# Minibinder variants against the HTH merR-type domain-containing protein

Target: HTH merR-type domain-containing protein, from an uncultured bacterium

Target sequence: MAEYYTIKDMASEFKCTYEAVRQQTSRYSKELAGHSHLDGKTRYYDDWAVEFLRERRKKNPIIIEQTDTKQLIEELQQKNTVLLEKVAVQADKLAAQSEELRNYDKLMLESGNKLKLAESRADEAEQRAAENEKNATKQQEAMVAQQNEIAELKAQLEAEQNRKLSFAERFRGRKKHRD

Starting binder sequence: NDEEEARQFLRQLQAQQRILSRRLRRAERRAARNGSDARAEVAVLEQALDIIDGQIDQLEAVLAR

Predicted complex (target, then binder):
């Protein structure tokens, strides 16, 4: 038979407070996904979830049995101090490394933006080059049109000169006859 | 008085638990952004909280006697 447990049920089973189990379930919510279901406003956990949380409590036992309360407090305080020093060294170093990676990501984004700007400037330069080529073509066409106009004017001038020569030749020929 | 010392230490551990739990949540958000070092930080904080769980359990057991 499948059995399901509330946080209250697990706290009774583990002989700890409701809040202790609640914090575990929140801490390991990703690992417990798929091993619980919501019925109304109450979340129920399966056997796997119960065993997972139980094993986390067993994995780091403090084996101090039947000891003087003062001795227990002193020993736990010493272990707690060492633990917090370890966390400060290890976790702070890792957090600083994560910040360095974030700064690297920021610089890579800025480099990408600079690349986009360079591409835009290259596009603008290409457009200017195309426009310069277009203007050069217009200048060539205007030059050809000017050359054609000069050739036409030369042809008109030569025809005018030939007309004057032909007229002069007629006058000279008529004088010969009259004579 | 040993009982008063135990209760004061228990409150101290509970405060540490809250502080480290908030730090763990922040580290988890960083890990979601694909930081392998942030996943290492998550593991360190989870282990620390598991150890503190055990310390609290032992202290509560003594106080229940």
């Amino acid at each position: 038979m499948a059995e399901y447990y509330t946080i209250k049920d697990m706290a009774s089973e583990f002989k700890c407070t409701y809040e202790a189990v609640r914090q575990q379930t929140s801490r390991y919510s990703k690992e417990l996904a798929g091993h619980s279901h919501l019925d109304g406003k109450t979340r129920y956990y399966d056997d796997w979830a119960v065993e997972f949380l139980r094993e986390r409590r067993k994995k780091n036992p403090i084996i101090i049995e039947q000891t003087d309360t003062k001795q227990l407090i002193e020993e736990l305080q010493q272990k707690n101090t060492v633990l917090l020093e370890k966390v400060a060294v290890q976790a702070d170093k890792l957090a600083a490394q994560s910040e360095e990676l974030r700064n690297y990501d920021k610089l890579m984004l800025e480099s990408g933006n600079k690349l986009k700007l360079a591409e835009s400037r290259a596009d603008e330069a290409e457009q200017r080059a195309a426009e310069n080529e277009k203007n050069a073509t217009k200048q060539q066409e205007a030059m050809v049109a000017q050359q054609n106009e000069i050739a036409e004017l030369k042809a008109q001038l030569e025809a005018e000169q030939n007309r004057k020569l032909s007229f002069a030749e007629r006058f000279r020929g008529r004088k010969k006859h009259r004579d | 008085n040993d009982e008063e010392e135990a209760r004061q230490f228990l409150r101290q551990l509970q405060a540490q638990q809250r502080i480290l739990s908030r730090r763990l949540r922040r580290a988890e958000r960083r890990a979601a952004r694909n930081g392998s070092d942030a996943r290492a930080e998550v593991a360190v904080l989870e282990q620390a909280l598991d150890i503190i769980d055990g310390q609290i359990d032992q202290l509560e057991a003594v106080l229940a006697r």

Every structure and every effect on binding described here is a plausible guess from a structure prediction model; none was measured.

## E5I with A6G

Scoring of E5I with A6G against the target was predicted to place the variant level with the best design so far, here the starting design, which stayed unchanged. Both residues sit early in the binder's first helix. Glu5 had only grazed the target's Lys70 and Ile73; Ile5 touched Ile73 and Gln77 just as lightly. Ala6 had rested firmly on Ile73, and Gly6 kept only a trace of that contact. Elsewhere, the binder's Gln55 gained contact with the target's Asn80, which may have offset the smaller residue at position 6.

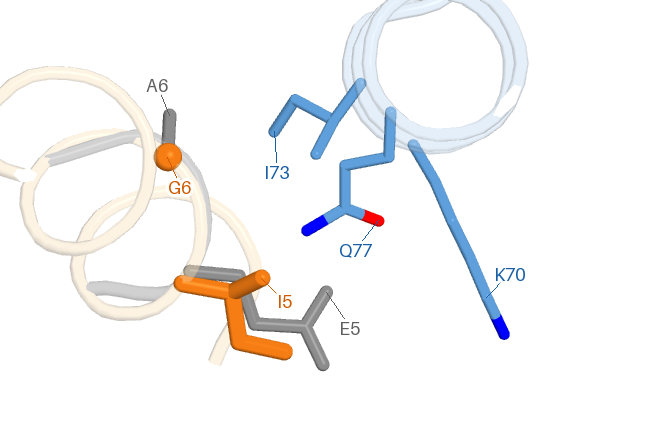
Close-up of E5I and A6G, with the old side chains in gray, the new ones in orange and the target's Lys70, Ile73 and Gln77 in blue. Throughout, dashed lines are the polar contacts of just the one model drawn; the description keeps to bonds found in a majority of the models.

## D37G with D50E

D37G with D50E seemed to diminish affinity, by the model's prediction, so neither substitution was kept. Both positions are in the binder's second helix. Asp37 had made slight contact with the target's Gln97 and Leu101, and Gly37 touched only Ser98. Asp50 had formed salt bridges with the target's Arg27 and Arg56 and a hydrogen bond to Tyr28. Glu50 kept Tyr28 and Arg56 and gained Lys59, but lost Arg27. Glutamate has the same charge on a longer side chain, so the change in length may have cost the Arg27 pairing. The variant does not show which substitution mattered more.

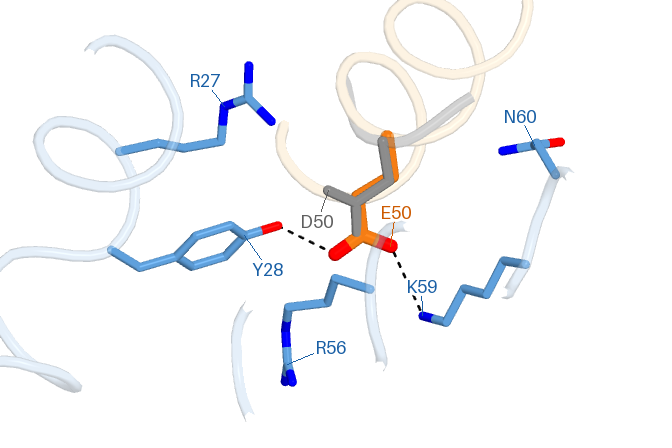
Close-up of D50E, with the target's Arg27, Tyr28, Arg56, Lys59 and Asn60.

## E46F with E60Q

Given E46F with E60Q, the model expected binding that was greatly diminished, and the best design so far stood. Glu46, in the second helix, had lain against the target's Tyr28, close to the like-charged Glu31. Phe46 covered both Arg27 and Tyr28, which looks like a gain. Position 60, near the end of the same helix, touched the target's Cys16-Thr17 loop only lightly at Thr17, before and after. The new contacts do not explain so large a drop. The best clue is at a distance: the binder's Arg23 lost its contacts with the target's Ala91 and its salt bridge with Asp92.

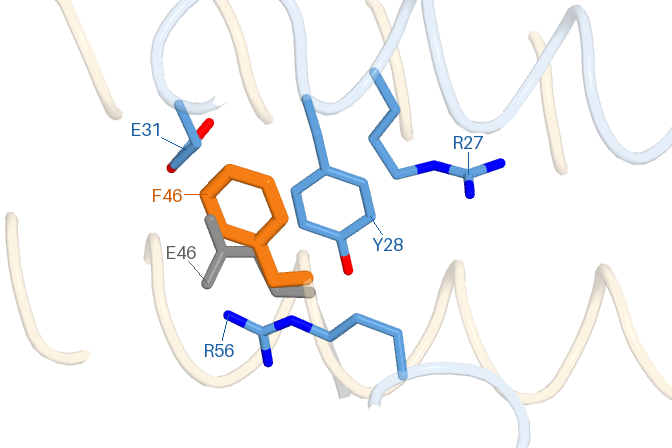
Close-up of E46F, with the target's Arg27, Tyr28, Glu31 and Arg56.

## D50E with E60Y

Binding of this binder to the target, given D50E with E60Y, was predicted to drop, and neither substitution was carried forward. Glu50 held its salt bridge with the target's Arg56 but lost both Arg27 and Tyr28. Tyr60 settled against the target's Thr17, where Glu60 had made only slight contact. The binder's Glu46 also came away from Tyr28, and Val62 from Leu72. The added aromatic contact at position 60 probably did not make up for the charged and polar contacts lost at position 50, though the two substitutions were not separated.

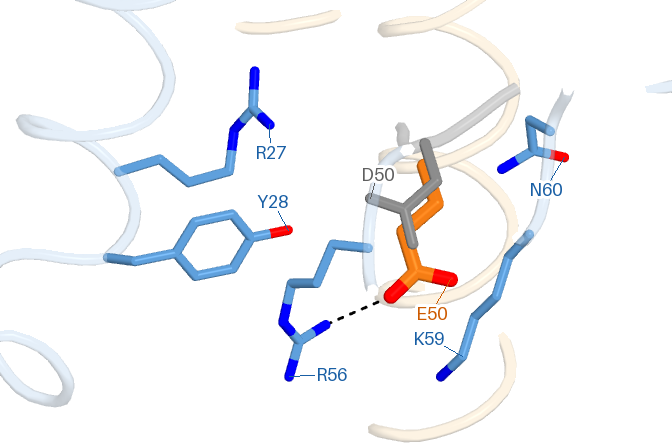
Close-up of D50E, with the target's Arg27, Tyr28, Arg56, Lys59 and Asn60.

## R25L with V62A

Relative to the best design so far, R25L with V62A made the binder a predicted equivalent, and the best design was left as it was. Arg25, in the first helix, had brushed the target's Ser26; Leu25 made no lasting contact. Val62, near the end of the second helix, had rested on the target's Thr69 and Leu72, while the smaller Ala62 kept only a light touch on Leu72. Contacts were lost at both positions with nothing visible in return, so the contacts do not explain the level result.

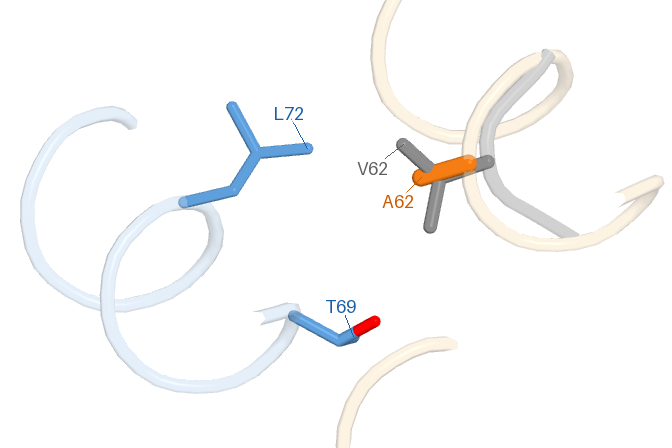
Close-up of V62A, with the target's Thr69 and Leu72.

## D50Y with I52D

Scoring of D50Y with I52D against the target was predicted to place the variant far below the best design so far, which was retained. Tyr50 lay against the target's Arg56 and Lys59 but gave up the salt bridges with Arg27 and Arg56. Ile52, in the same helix, had been in contact with the target's Leu83; Asp52 had no steady partner. The binder also settled differently on the target, and its Gln17 lost Gln23. A likely reason is that negative charge was removed from beside arginines and placed beside a leucine. How much each substitution contributed is unknown.

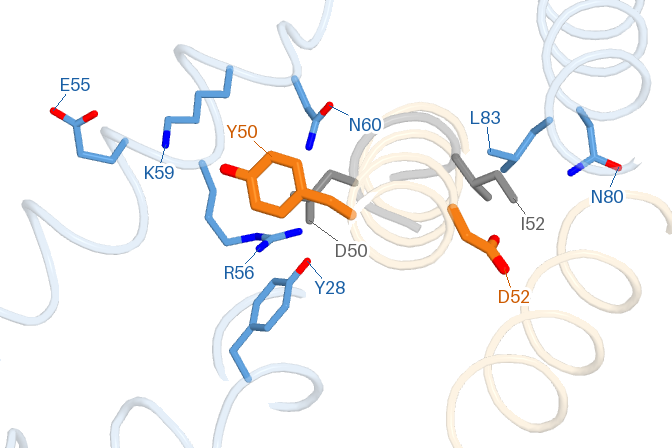
Close-up of D50Y and I52D, with the target's Tyr28, Glu55, Arg56, Lys59, Asn60, Asn80 and Leu83.

## R23L with V62D

R23L with V62D seemed to diminish affinity, according to the model, and the best design so far was not replaced. Arg23, in the first helix, had paired with the target's Asp92 and, through its side chain, hydrogen-bonded to the backbone of Ala91. Leu23 held neither. Asp62 kept the contact with the target's Thr69 and Leu72 and added a hydrogen bond to Thr69. The binder's position shifted, and its Leu13 lost Asn80. Since leucine has no charge to offer Asp92, the loss at position 23 may explain much of the drop, but the two effects were not isolated.

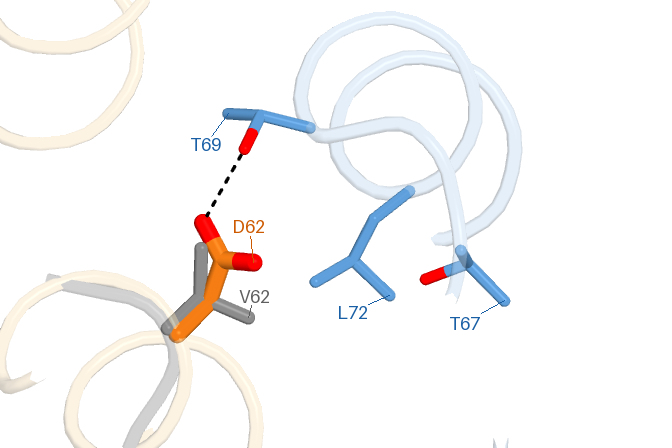
Close-up of V62D, with the old binder laid onto the new pose and the target's Thr67, Thr69 and Leu72.

## A38V with D57E

Given A38V with D57E, the model expected binding that was diminished, so both positions kept their earlier residues. Both are in the second helix. Val38 touched the target's Ser98 as lightly as Ala38 had. Glu57 preserved the salt bridge with the target's Arg57, as its matching charge would suggest. The losses were elsewhere: the binder's Gln17 no longer lay against the target's Gln23, and Arg23 lost its hydrogen bond to the backbone of Ala91. The contacts do not show which substitution caused this.

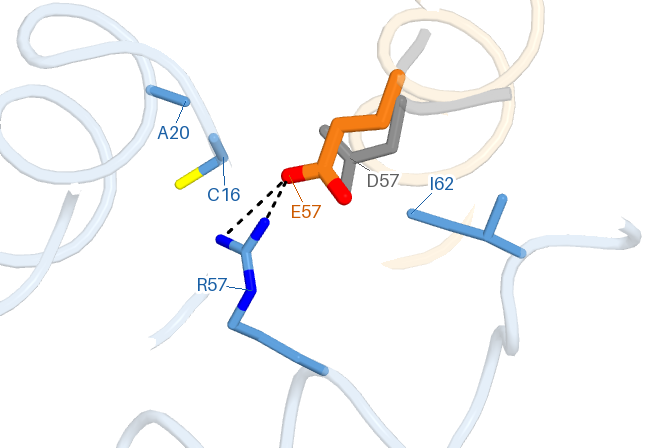
Close-up of D57E, with the target's Cys16, Ala20, Arg57 and Ile62.

## E28S with L45F

Binding of this binder to the target, given E28S with L45F, was predicted to stay level, and the best design so far was unchanged. Glu28, in the first helix, had brushed the target's Arg27; Ser28 lost that touch. In the second helix, Leu45 had made light contact with the target's Val87 and Ala91, and the larger, aromatic Phe45 filled out both contacts. Val44 also reached Val87. Against this, the binder's Arg23 lost its contacts with Ala91. The gain in nonpolar contact may have been cancelled by that loss.

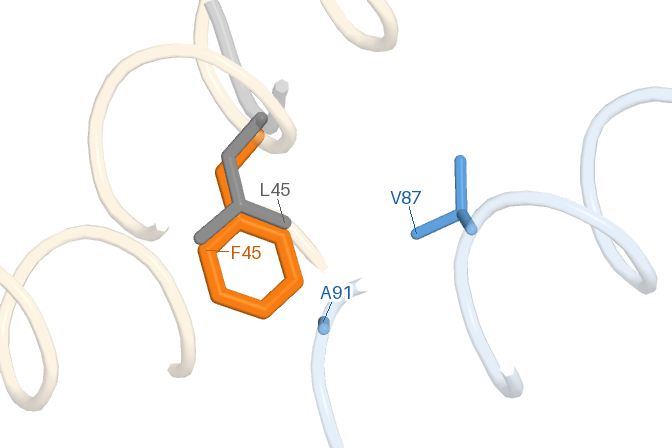
Close-up of L45F, with the target's Val87 and Ala91.

## F9L with Q47D

Relative to the best design so far, F9L with Q47D made the binder a better predicted binder of the target. Both substitutions were carried forward. In the first helix, Phe9 had rested on the target's Leu76 and Gln77; Leu9 lay against Ile73 and Gln77 instead. In the second helix, Gln47 had no steady contact, while Asp47 formed salt bridges with the target's Arg56 and Lys59. Placing a negative charge beside two positive ones is a plausible source of the gain, but the substitutions came together and neither can be credited alone.

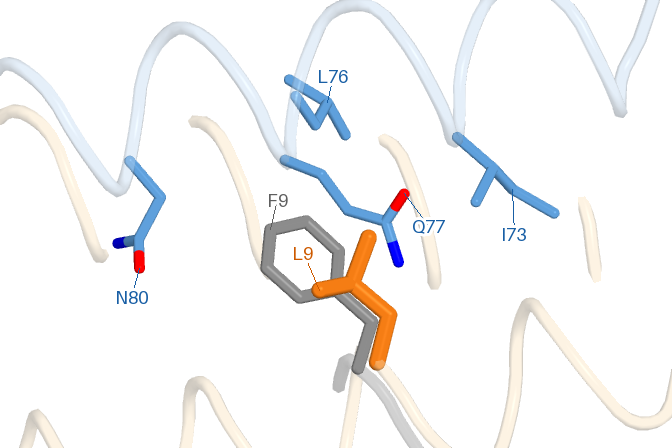
Close-up of F9L, with the target's Ile73, Leu76, Gln77 and Asn80.

## S36P with Q55M

Scoring of S36P with Q55M against the target was predicted to place the variant level with the best design so far, which already held Leu9 and Asp47 and was not changed. Position 36, at the start of the second helix, had no steady target contact with either residue. Gln55, further along that helix, had lain against the target's Leu76 and hydrogen-bonded to Asn80. Met55 gave up the hydrogen bond but spread over Leu76, Lys79 and Asn80. That exchange of a polar contact for broader nonpolar coverage may have come out even.

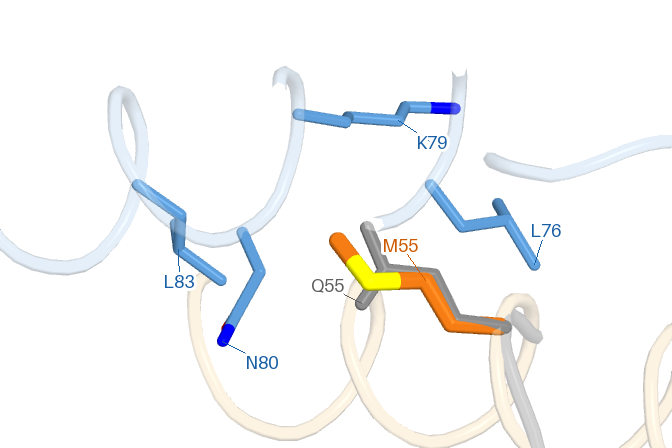
Close-up of Q55M, with the target's Leu76, Lys79, Asn80 and Leu83.

## G54S with V62Q

G54S with V62Q seemed to enhance affinity, in the model's estimate, and both substitutions were carried forward. Both lie in the second helix. Gly54 had only skimmed the target's Asn60; Ser54 settled against it, and its side chain hydrogen-bonded to the Asn60 backbone. Gln62 kept Val62's contact with the target's Thr69 and Leu72 and added a hydrogen bond to Thr69. Some contacts were lost, including the salt bridge between the binder's Asp47 and the target's Lys59. New polar side chains meeting polar partners may explain the gain, with the credit shared between them.

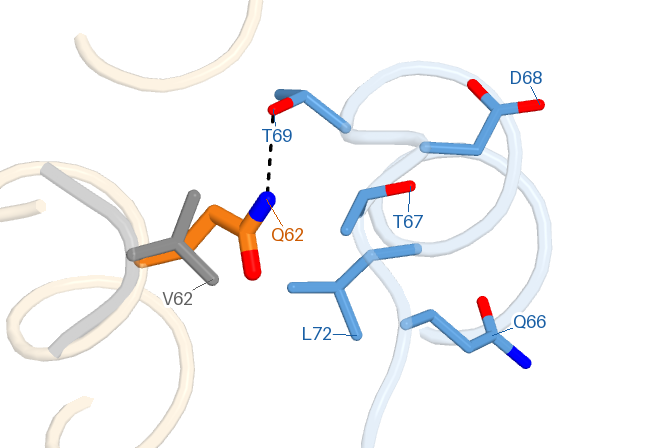
Close-up of V62Q, with the target's Gln66, Thr67, Asp68, Thr69 and Leu72.

## V44H with D57E

Given V44H with D57E, the model expected binding that was unaltered, and the best design so far, now with Ser54 and Gln62 as well, was kept. Val44, in the second helix, had lightly touched the target's Gln90, Ala91 and Leu94; His44 made a fuller contact with Gln90 alone. Glu57 kept the salt bridge with the target's Arg57 and also reached Ala20 and Ile62. However, the binder's Arg23 lost Ala91 and its salt bridge with Asp92. These gains and losses may have balanced.

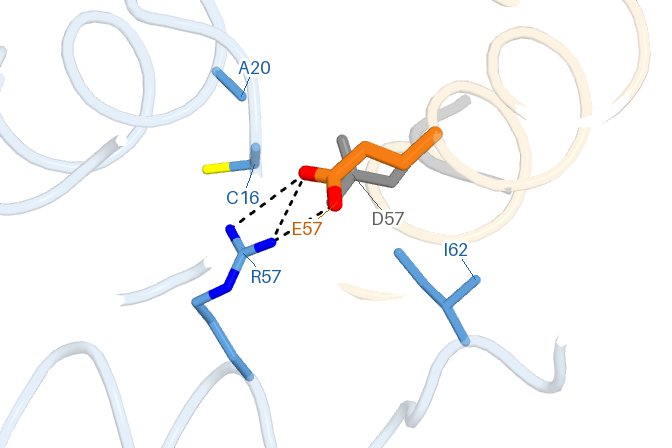
Close-up of D57E, with the target's Cys16, Ala20, Arg57 and Ile62.

## A38F with D50P

Binding of this binder to the target, given A38F with D50P, was predicted to drop sharply, and neither substitution was kept. Phe38 touched the target's Ser98 no more firmly than Ala38 had. At position 50, the salt bridges with the target's Arg27 and Arg56 and the hydrogen bond to Tyr28 all disappeared, leaving Pro50 with slight contact to Arg56 and Asn60. Proline has no charge to offer the arginines, which probably accounts for part of the fall, although A38F was not tested apart from it.

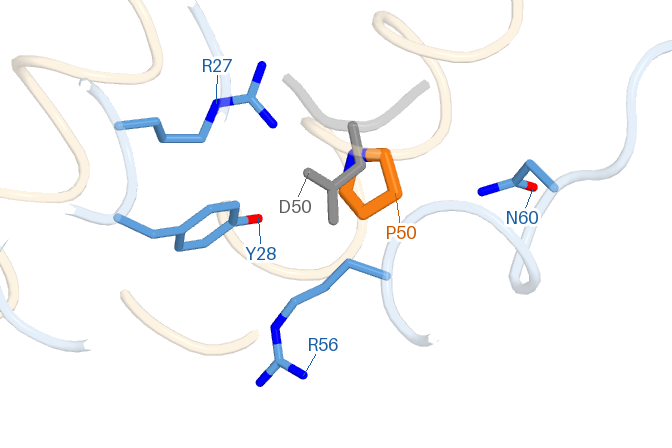
Close-up of D50P, with the target's Arg27, Tyr28, Arg56 and Asn60.

## E46F with Q55M

Relative to the best design so far, E46F with Q55M made the binder a poorer predicted binder of the target, so both were dropped. Phe46 again covered the target's Arg27 and Tyr28, and Met55 again exchanged its hydrogen bond to Asn80 for wider contact with Leu76, Lys79 and Asn80. The binder's Arg23 again lost Ala91 and Asp92. Because Q55M had come out level beside S36P, E46F is the likelier cause, though its own contacts do not show why.

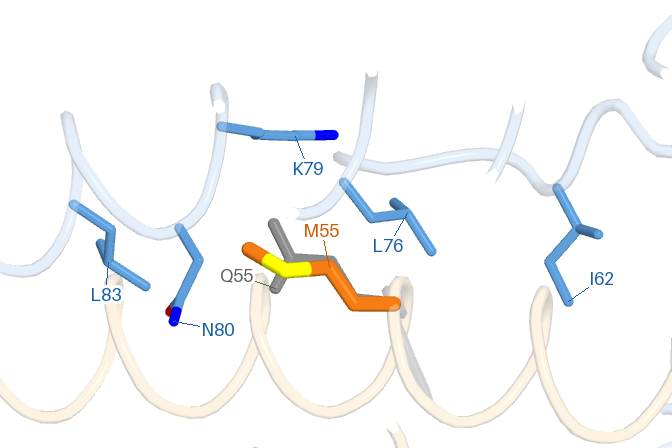
Close-up of Q55M, with the target's Ile62, Leu76, Lys79, Asn80 and Leu83.

## R25Q with Q62L

Scoring of R25Q with Q62L against the target was predicted to place the variant below the best design so far, which kept Arg25 and Gln62. Gln25 lost the faint touch that Arg25 had made on the target's Ser26. Leu62 still lay against the target's Thr69 and Leu72, but the hydrogen bond to Thr69 was gone. Leucine's side chain cannot form one, which may explain the drop. The binder's Leu9 also lost Leu76.

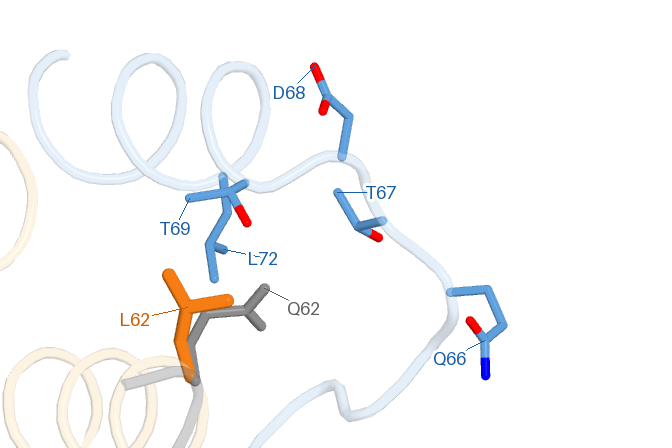
Close-up of Q62L, with the target's Gln66, Thr67, Asp68, Thr69 and Leu72.

## Q55M with D57E

Q55M with D57E seemed to leave affinity intact, as far as the model could tell, and neither was adopted. Met55 made the same exchange as before, losing the hydrogen bond to the target's Asn80 and widening its contact to Lys79. Glu57 kept the salt bridge with the target's Arg57 and added contact with Ile62. The binder's Gln58 gained a side-chain hydrogen bond to the backbone of Ile63, while Arg23 lost Ala91. Retained charge at position 57 fits the level result.

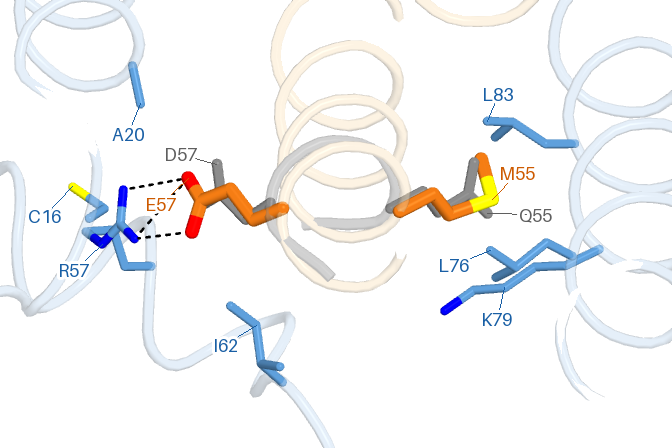
Close-up of Q55M and D57E, with the target's Cys16, Ala20, Arg57, Ile62, Leu76, Lys79 and Leu83.

## The overall best design

The overall best design carried F9L, Q47D, G54S and V62Q. It was predicted to bind far better than the starting design, with a confidently modelled interface.

Final binder sequence: NDEEEARQLLRQLQAQQRILSRRLRRAERRAARNGSDARAEVAVLEDALDIIDSQIDQLEAQLAR

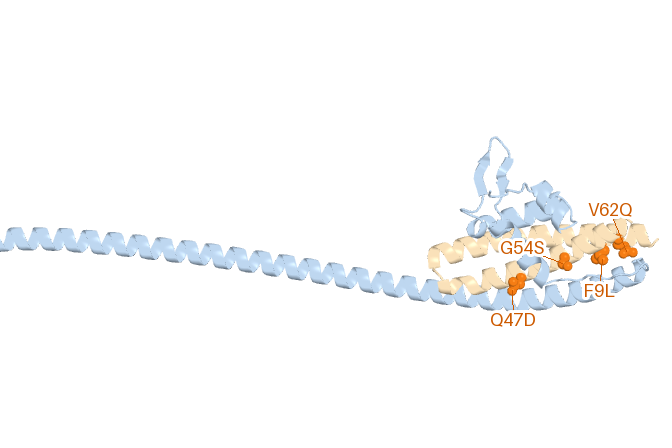
The whole final complex, with the target in pale blue, the binder in pale orange and the side chains that differ from the start as orange spheres.

## What this target wants from a binder

The predictions favored negative charge on the binder's second helix, facing the target's Arg27, Arg56 and Arg57. Asp50 was the clearest case: Glu, Tyr and Pro all came out worse there, each alongside another substitution. Asp47 arrived with a gain shared with F9L. Position 57 accepted Asp or Glu, with level results in two of three pairings.

Near the end of that helix, position 62 favored Gln, which can both lie against Leu72 and hydrogen-bond to Thr69. Asp made similar contacts but fell alongside R23L, so its own effect is unclear. Ser54 suited the Asn60 backbone, and position 55 tolerated Gln or Met.

Nonpolar side chains suited the patches around the target's Ile73, Leu76 and Leu83, with Leu9 and Ile52 as the tested examples. Arg23 offered a positive partner for Asp92.

The predictions advise against losing the charge at position 50, placing Phe at position 46, or burying a charge at position 52. Since every substitution was tried in a pair, these remain leanings rather than rules.